The target is a KOW domain-containing protein, possibly one domain of it: MNNQSNPQLGQLVKIRKGRNADQAAVIVAIADSKFVYIADGDKRKFDQPKKKNILHLELQPMISSEVVNSLNESGRVTNGKLRYAVHSFQESTNIQAEEKGD

The starting antibody Fv, numbered sequentially along each chain: VH: QVQLVQSGAEVKKPGASVKVSCKASGYISAGDQIHWVRQAPGQGLEWMGRISLILTLTKYAPRLQDRVTMTRDTSTSTVYMELSSLRSEDTAVYYCARAEDDTKLYWGQGTTVTVSS VL: DVVMTQSPLSLPVTLGQPASISCKSSQSLLNSVGNTLLNWFQQRPGQSPRRLIYWASNRASGVPDRFSGSGSGTDFTLKISRVEAEDVGVYYCMQSGPAPFTFGQGTRLEIK

Predicted structure:
């Protein structure tokens, strides 16, 4: 279960609860043992990331190397790279509804 | 308008540590960074590292990474730079500089640290 | 580390005359989006540094138009069209591409 693993910079997540459930985002910073900052480059841009309790996130196995490299190099990442990371994840998971709802 | 205020001058003995503070004022975004730059007497500038004001992102100069630690207190918008195992060559003025983006940069007033026996 | 080399290191200038400072980097400072990550700083006696130029040629806010930067790749120049008394100080170039950020040795400008 992803809640017991350590969250990582550049890791893809899905939001578990609330109005934004199932929306994808990228971890852009680790705040502490309970909280991270997430952004998607669209509604949650890098300059205004959302602080989220890790228990409210589903940690995904995908980690964006482009986001990690940007954060390591400059401490910043462009919104374009965030959008690309989220888009790549969404394509890989086939999150669009199918007729049977798989 | 001054946006960064640093702590006062310090005199230390070799082997000790020093912790310099840098308080930022005004609106702060996640992209804001504090850089630390030092200047030994009569010499040039040396970049020591950077830390995000809100995020937990740090980068240290490799020459100093085993002795420097940068931390922050987000509730007071204050960043700290701690340099351990001080040597006489660490005598310098230590500046913090706030980078809000690629086009805006503000400097603190500097903190003189003197390391002598 | 990217090495930044300035010349001259000492620059005596007559008031009202132009001044020119060269800076060379050991590698290109052009980033992937087309910006050249070269900065010029002025440090007046007893003061904190002040950025004059960013992205090689862009004047920072509040910097007089007698200061200009030029260059690309690895060769850069700071020019002062007419030196004034308040321009006395040390000028540094700095690259802000790969960490660690690195400065030139500085050029001391003095009125002769």
């Amino acid at each position: 279960m992803n809640n017991q693993s350590n969250p990582q910079l550049g890791q893809l997540v899905k939001i578990r609860k609330g109005r934004n459930a199932d929306q994808a985002a990228v971890i852009v910073a680790i705040a502490d043992s309970k909280f991270v900052y997430i952004a998607d480059g669209d509604k949650r841009k890098f300059d205004q990331p959302k602080k989220k309790n890790i228990l409210h996130l589903e940690l995904q196995p995908m980690i964006s190397s482009e986001v990690v490299n940007s954060l390591n190099e400059s401490g910043r990442v462009t919104n374009g790279k965030l959008r690309y990371a989220v888009h790549s994840f969404q394509e890989s998971t086939n999150i669009q509804a199918e007729e049977k709802g798989d | 308008q001054v946006q960064l205020v640093q702590s006062g001058a310090e005199v230390k003995k070799p082997g000790a540590s020093v912790k310099v503070s840098c308080k930022a004022s005004g609106y702060i975004s996640a992209g804001d960074q504090i850089h630390w730059v030092r200047q030994a007497p009569g010499q040039g500038l040396e970049w020591m590292g950077r830390i995000s004001l809100i995020l937990t992102l740090t980068k240290y100069a490799p020459r100093l990474q085993d002795r420097v630690t940068m931390t922050r207190d987000t509730s007071t918008s204050t960043v700290y730079m701690e340099l351990s195992s001080l040597r006489s060559e660490d005598t310098a003025v230590y500046y913090c500089a706030r980078a809000e983006d690629d086009t805006k940069l503000y400097w603190g007033q500097g903190t003189t640290v003197t390391v002598s026996s | 580390d990217v090495v930044m080399t300035q010349s001259p290191l000492s620059l005596p200038v007559t008031l009202g005359q132009p001044a020119s400072i060269s800076c060379k980097s050991s590698q290109s400072l052009l980033n992937s989006v087309g910006n050249t990550l070269l900065n010029w700083f002025q440090q007046r006696p007893g003061q904190s540094p002040r950025r004059l130029i960013y992205w090689a040629s862009n004047r920072a806010s509040g910097v007089p138009d007698r200061f200009s930067g030029s260059g690309s790749g690895t060769d850069f120049t700071l020019k002062i069209s007419r030196v004034e008394a308040e321009d006395v100080g040390v000028y540094y170039c700095m690259q802000s591409g790969p960490a660690p950020f690195t400065f030139g040795q500085g050029t001391r400008l003095e009125i002769k």

Every structure and outcome below reflects a computational model's view of the interface, with nothing measured in a lab.

## Heavy E100Q

Heavy Glu100 in CDR-H3 only grazes target Arg76. Swapping its acid for an amide leaves predicted affinity about the same. Gln100 is just as peripheral, so this charge seems to matter little. Heavy Arg50 gains a hydrogen bond to the backbone of target Asn72, with no evident benefit.

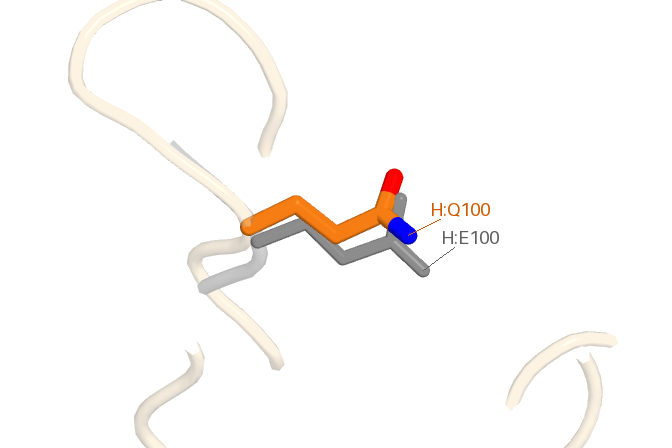
Heavy E100Q, with the old side chain gray and the new one orange; target residues, blue in close-ups, are too distant to appear here. Dashes in these pictures mark polar contacts in a single prediction; a bond that most other predictions lack is treated as absent in the text.

## Heavy L55W

Heavy Leu55 in CDR-H2 rests against a hydrophobic patch formed by target Ala29, Tyr37 and Phe46. Tryptophan here is predicted to weaken binding. The model cannot place this variant reliably, but the double ring may simply be too large for the patch.

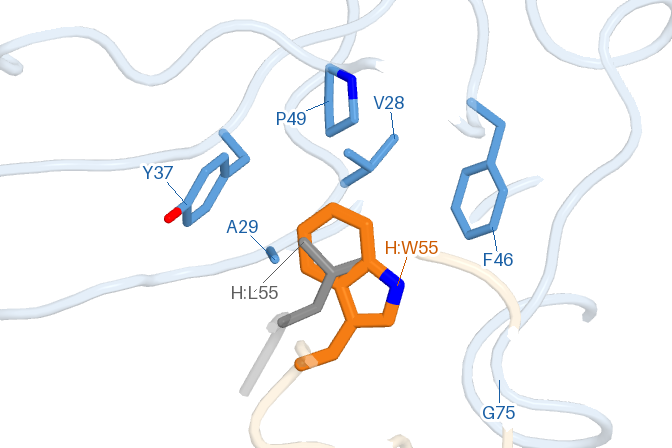
Heavy L55W with target Ala29, Tyr37 and Phe46.

## Heavy L55Y

Tyrosine offers the same patch a smaller aromatic ring in place of heavy Leu55. Computed binding goes down, and no dependable pose emerges. A flat, rigid ring probably fits less well than leucine's branched chain.

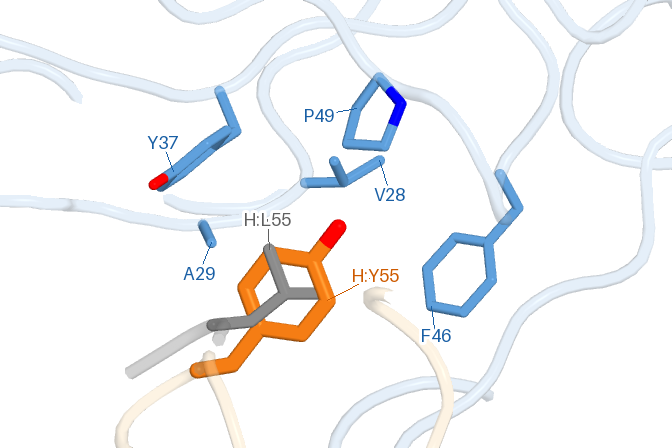
Heavy L55Y beside target Ala29, Tyr37 and Phe46.

## Light V33N

Light Val33 in CDR-L1 has no consistent contact with the target. With asparagine, predicted affinity is higher, and this variant becomes the working design. Asn33 hydrogen-bonds to Lys81 on a target helix, a likely source of the gain, since valine's side chain has no acceptor to offer a lysine.

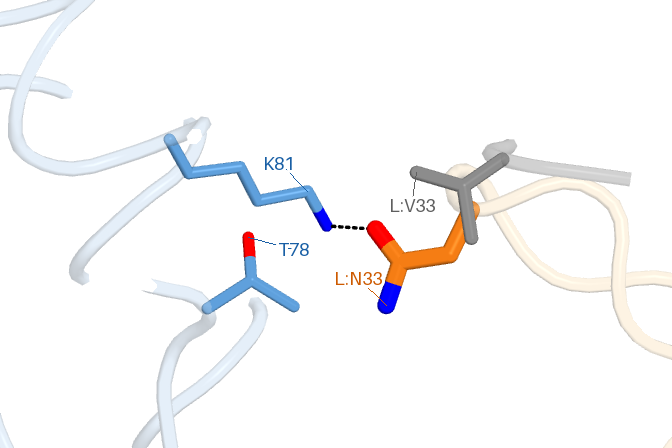
Light V33N near target Thr78 and Lys81, with the old binder overlaid on the new pose.

## Light T36I

Light Thr36, also in CDR-L1, has no regular partner on the target. Isoleucine is predicted to be harmless but brings no gain, so threonine stays. The new side chain finds no partner either, which probably leaves its extra hydrophobic surface unused.

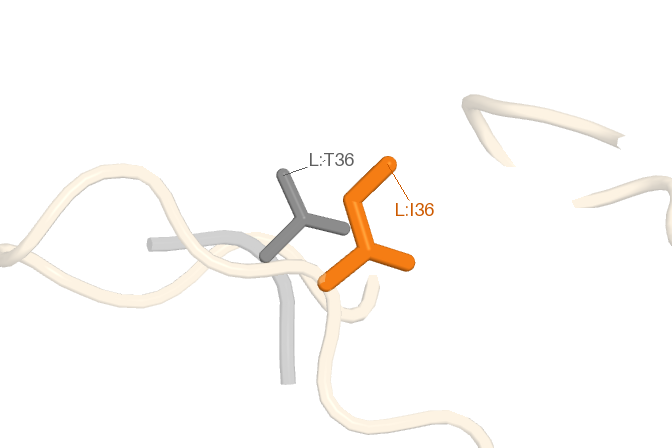
Light T36I, with no target residue near enough to show.

## Heavy L55S

This substitution puts a small polar residue where heavy Leu55 meets target Ala29, Tyr37 and Phe46. The calculation disfavors it. Ser55 reaches only Ala29, heavy Thr56 loses its hydrogen bond to the backbone of target Ile30, and heavy Leu57 leaves target Gly75. Heavy Ala30 picks up target Phe46, apparently too little to offset the lost packing.

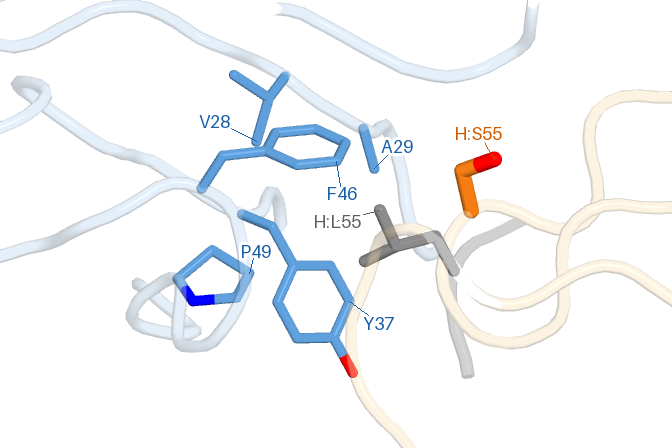
Heavy L55S with target Ala29, Tyr37 and Phe46.

## Heavy Q33E

Heavy Gln33 in CDR-H1 lies against target Arg76 and hydrogen-bonds to both that residue and the backbone of target Ser74. Glutamate is predicted to be very harmful, and the complex has no reliable pose. An acid looks attractive beside arginine, but it cannot donate a hydrogen bond to a backbone carbonyl, and burying its charge may be costly.

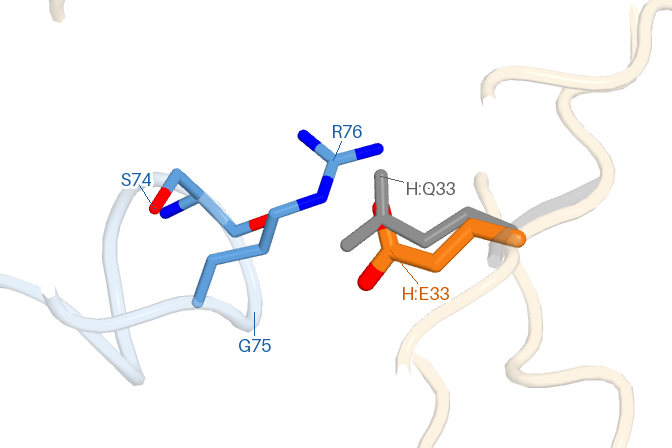
Heavy Q33E overlaid on the earlier design's pose, with target Ser74, Gly75 and Arg76.

## Light N33G

Glycine removes the light Asn33 side chain, which hydrogen-bonds to target Lys81. Predicted affinity is lower. Like valine before it, Gly33 makes no lasting contact, supporting the idea that the amide itself is useful.

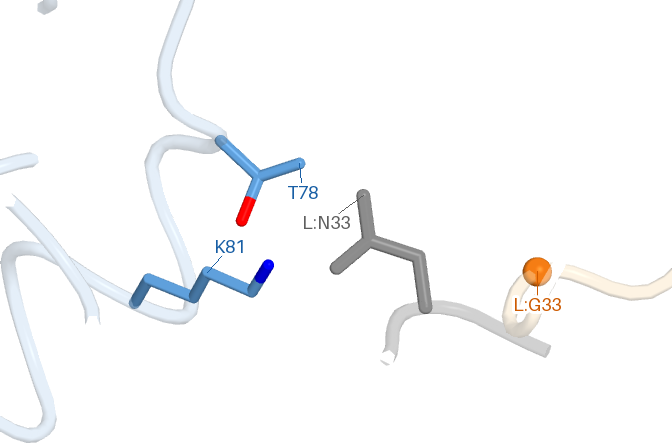
Light N33G near target Thr78 and Lys81.

## Heavy Q33S

Serine keeps a neutral polar group but shortens heavy Gln33, the partner of target Ser74 and Arg76. Computed binding goes down sharply. The pose is uncertain, though serine is plausibly too short to reach the backbone or cover the arginine.

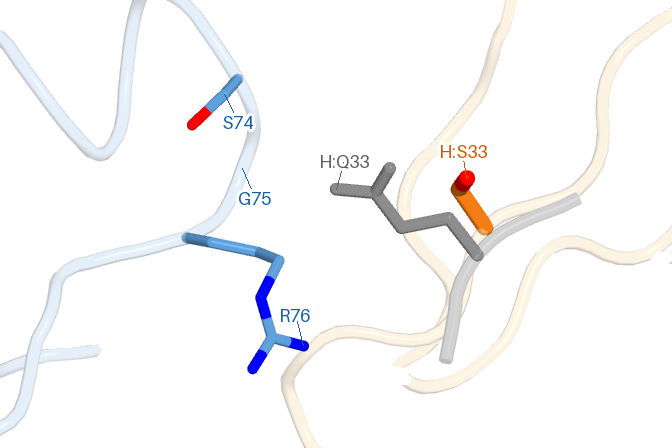
Heavy Q33S with target Ser74, Gly75 and Arg76.

## Heavy A30N

Heavy Ala30 in CDR-H1 nestles against Asp47 and Pro49 in a target loop, sharing a backbone-to-backbone hydrogen bond with Asp47. Asparagine is strongly disfavored by the calculation, which settles on no trustworthy arrangement. With the two backbones so close, there may be little room beyond a methyl group.

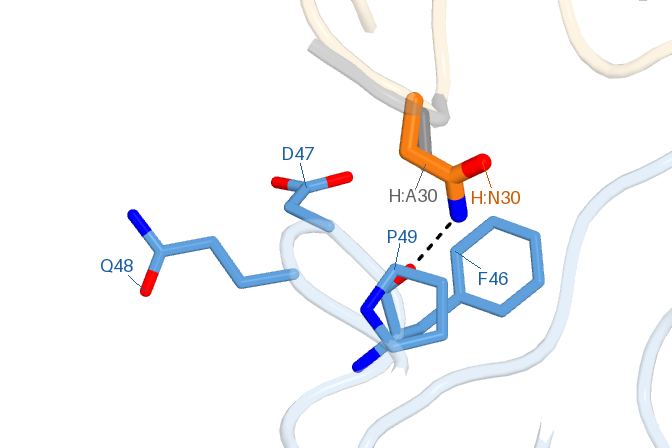
Heavy A30N beside target Phe46, Asp47, Gln48 and Pro49.

## Heavy D102Y

In the working design, heavy Asp102 in CDR-H3 forms a salt bridge with target Arg76. Tyrosine is predicted to weaken binding greatly. Its contacts cannot be assigned with confidence, and the lost charge, the added bulk or both could be responsible.

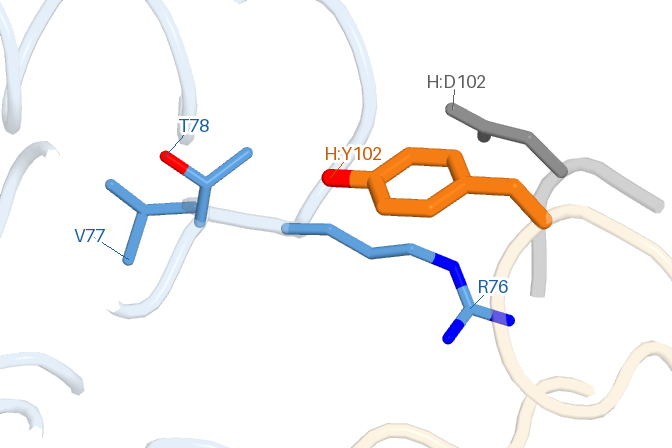
Heavy D102Y with target Arg76, Val77 and Thr78.

## Heavy E100A

Alanine trims away most of heavy Glu100, at the fringe of target Arg76. Computed binding is essentially unchanged, and glutamate stays. Ala100 still just brushes the arginine, suggesting that neither length nor charge counts for much here.

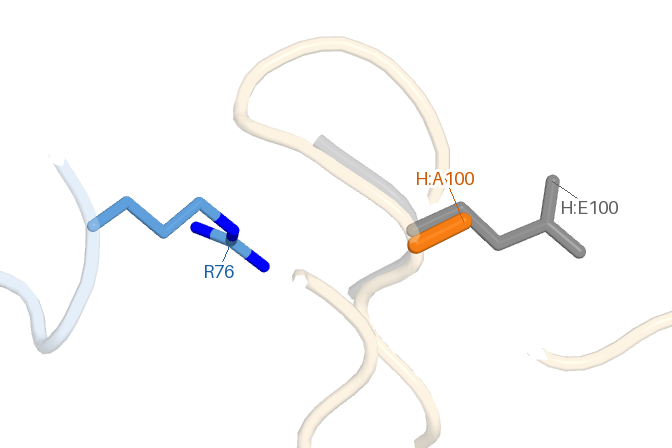
Heavy E100A near target Arg76.

## Heavy T56P

Heavy Thr56 in CDR-H2 hydrogen-bonds to the backbone of target Ile30 and touches Ala31 on the same strand. Proline is predicted to strengthen binding and joins light Asn33 in the working design. Pro56 gives up the hydrogen bond and instead sits against target Ala29 and Tyr37. Its ring probably extends the hydrophobic contact made by heavy Leu55 and may also stiffen the loop.

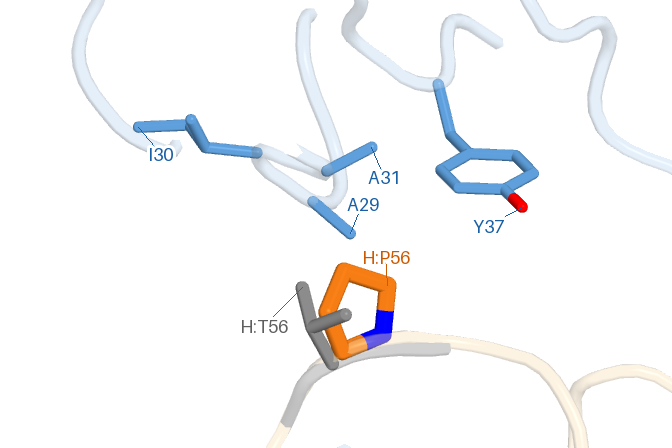
Heavy T56P with target Ala29, Ile30, Ala31 and Tyr37.

## Heavy Q33L

Heavy Gln33 now hydrogen-bonds to the backbone of target Ser74 and leans on Arg76. With leucine, predicted affinity is about level, so glutamine is retained. Leu33 loses the hydrogen bond but fits against target Gly75 and Arg76. Taken with the glutamate and serine variants, this suggests that an uncharged side chain of adequate size matters more than that bond.

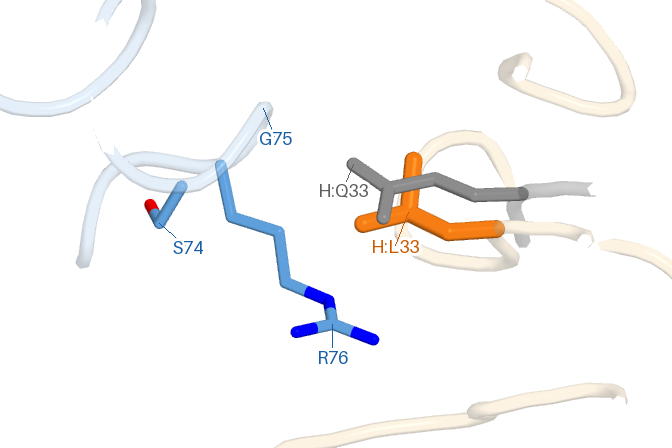
Heavy Q33L beside target Ser74, Gly75 and Arg76.

## Heavy P56L

Leucine puts a longer, more flexible side chain where heavy Pro56 meets target Ala29 and Tyr37. The substitution is predicted to be harmful. Leu56 holds no stable contact, and heavy Leu57 loses touch with target Ala29. Proline's shape seems to supply something that hydrophobicity alone does not.

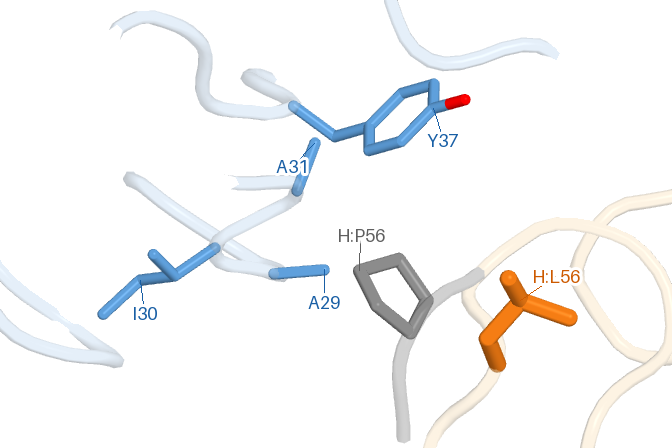
Heavy P56L with target Ala29, Ile30, Ala31 and Tyr37.

## Light G97N

Light Gly97 in CDR-L3 makes only glancing contact with target Glu73. Asparagine is favored by the calculation and enters the working design. Asn97 hardly touches Glu73 either, so its own contacts do not explain the gain. The effect may be indirect, as the backbone of light Ser32 gains a hydrogen bond to that glutamate.

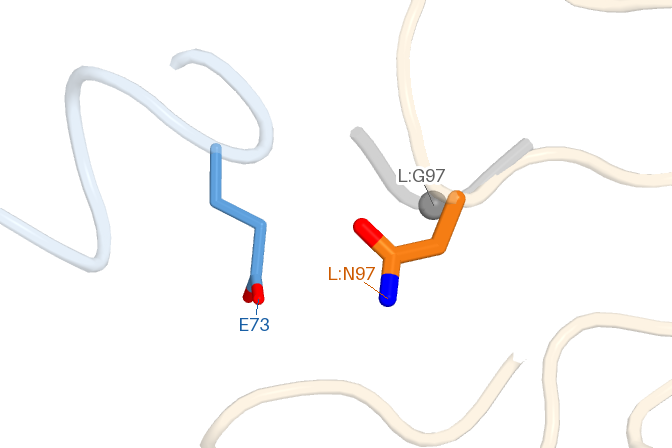
Light G97N near target Glu73.

## Heavy P56V

Valine is close in size to heavy Pro56, which rests on target Ala29 and Tyr37, but lacks its ring. Predicted affinity is lower. Val56 only skims target Ile30 and Ala31, again suggesting that the ring holds this position against the hydrophobic patch.

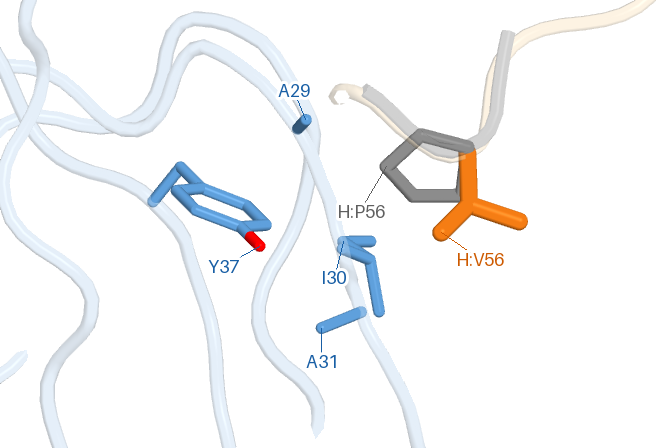
Heavy P56V beside target Ala29, Ile30, Ala31 and Tyr37.

## Heavy A30V

Valine adds two methyl groups to heavy Ala30, which touches target Asp47 and Pro49 and hydrogen-bonds to the Asp47 backbone. Computed binding drops steeply. Val30 still touches both residues, but the backbone hydrogen bond is gone and heavy Ser29 loses contact with Asp47. The extra bulk probably pushes the loops apart.

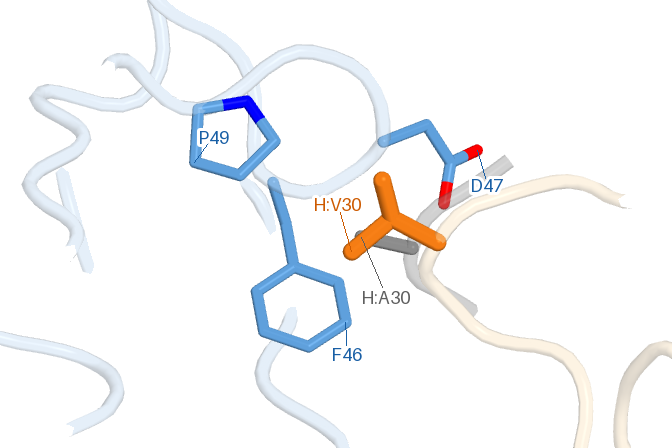
Heavy A30V with target Phe46, Asp47 and Pro49.

## What the predictions favor

The best design combines light V33N, heavy T56P and light G97N, and its predicted affinity is far higher than that of the start: VH: QVQLVQSGAEVKKPGASVKVSCKASGYISAGDQIHWVRQAPGQGLEWMGRISLILPLTKYAPRLQDRVTMTRDTSTSTVYMELSSLRSEDTAVYYCARAEDDTKLYWGQGTTVTVSS VL: DVVMTQSPLSLPVTLGQPASISCKSSQSLLNSNGNTLLNWFQQRPGQSPRRLIYWASNRASGVPDRFSGSGSGTDFTLKISRVEAEDVGVYYCMQSNPAPFTFGQGTRLEIK

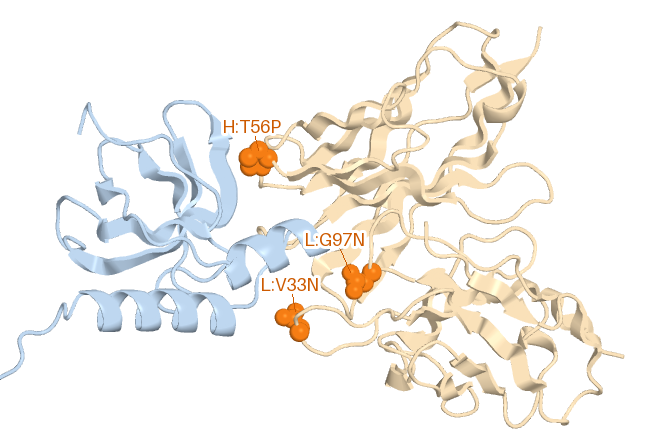
The final complex, with the target pale blue, the binder pale orange and the side chains that differ from the start as orange spheres.

On the heavy chain, the predictions favor a close fit. Position 30 does best with a small alanine that lets its backbone pair with target Asp47. The patch of target Ala29, Tyr37 and Phe46 prefers leucine at heavy 55, with proline beside it at 56. Target Arg76 is well served by aspartate at heavy 102 and a neutral, medium-sized glutamine or leucine at heavy 33.

On the light chain, polar contacts are favored: Asn33 bonds to target Lys81, and Ser32 to both Lys81 and Glu73. Asparagine is also preferred to glycine at light 97, perhaps indirectly. Heavy 100 and light 36 tolerate the substitutions tried.

The calculations argue against added bulk at heavy 30, an acid or a short side chain at heavy 33, and large aromatics or serine at heavy 55. They also disfavor giving up the ring at heavy 56, the salt bridge at heavy 102 or the amide at light 33.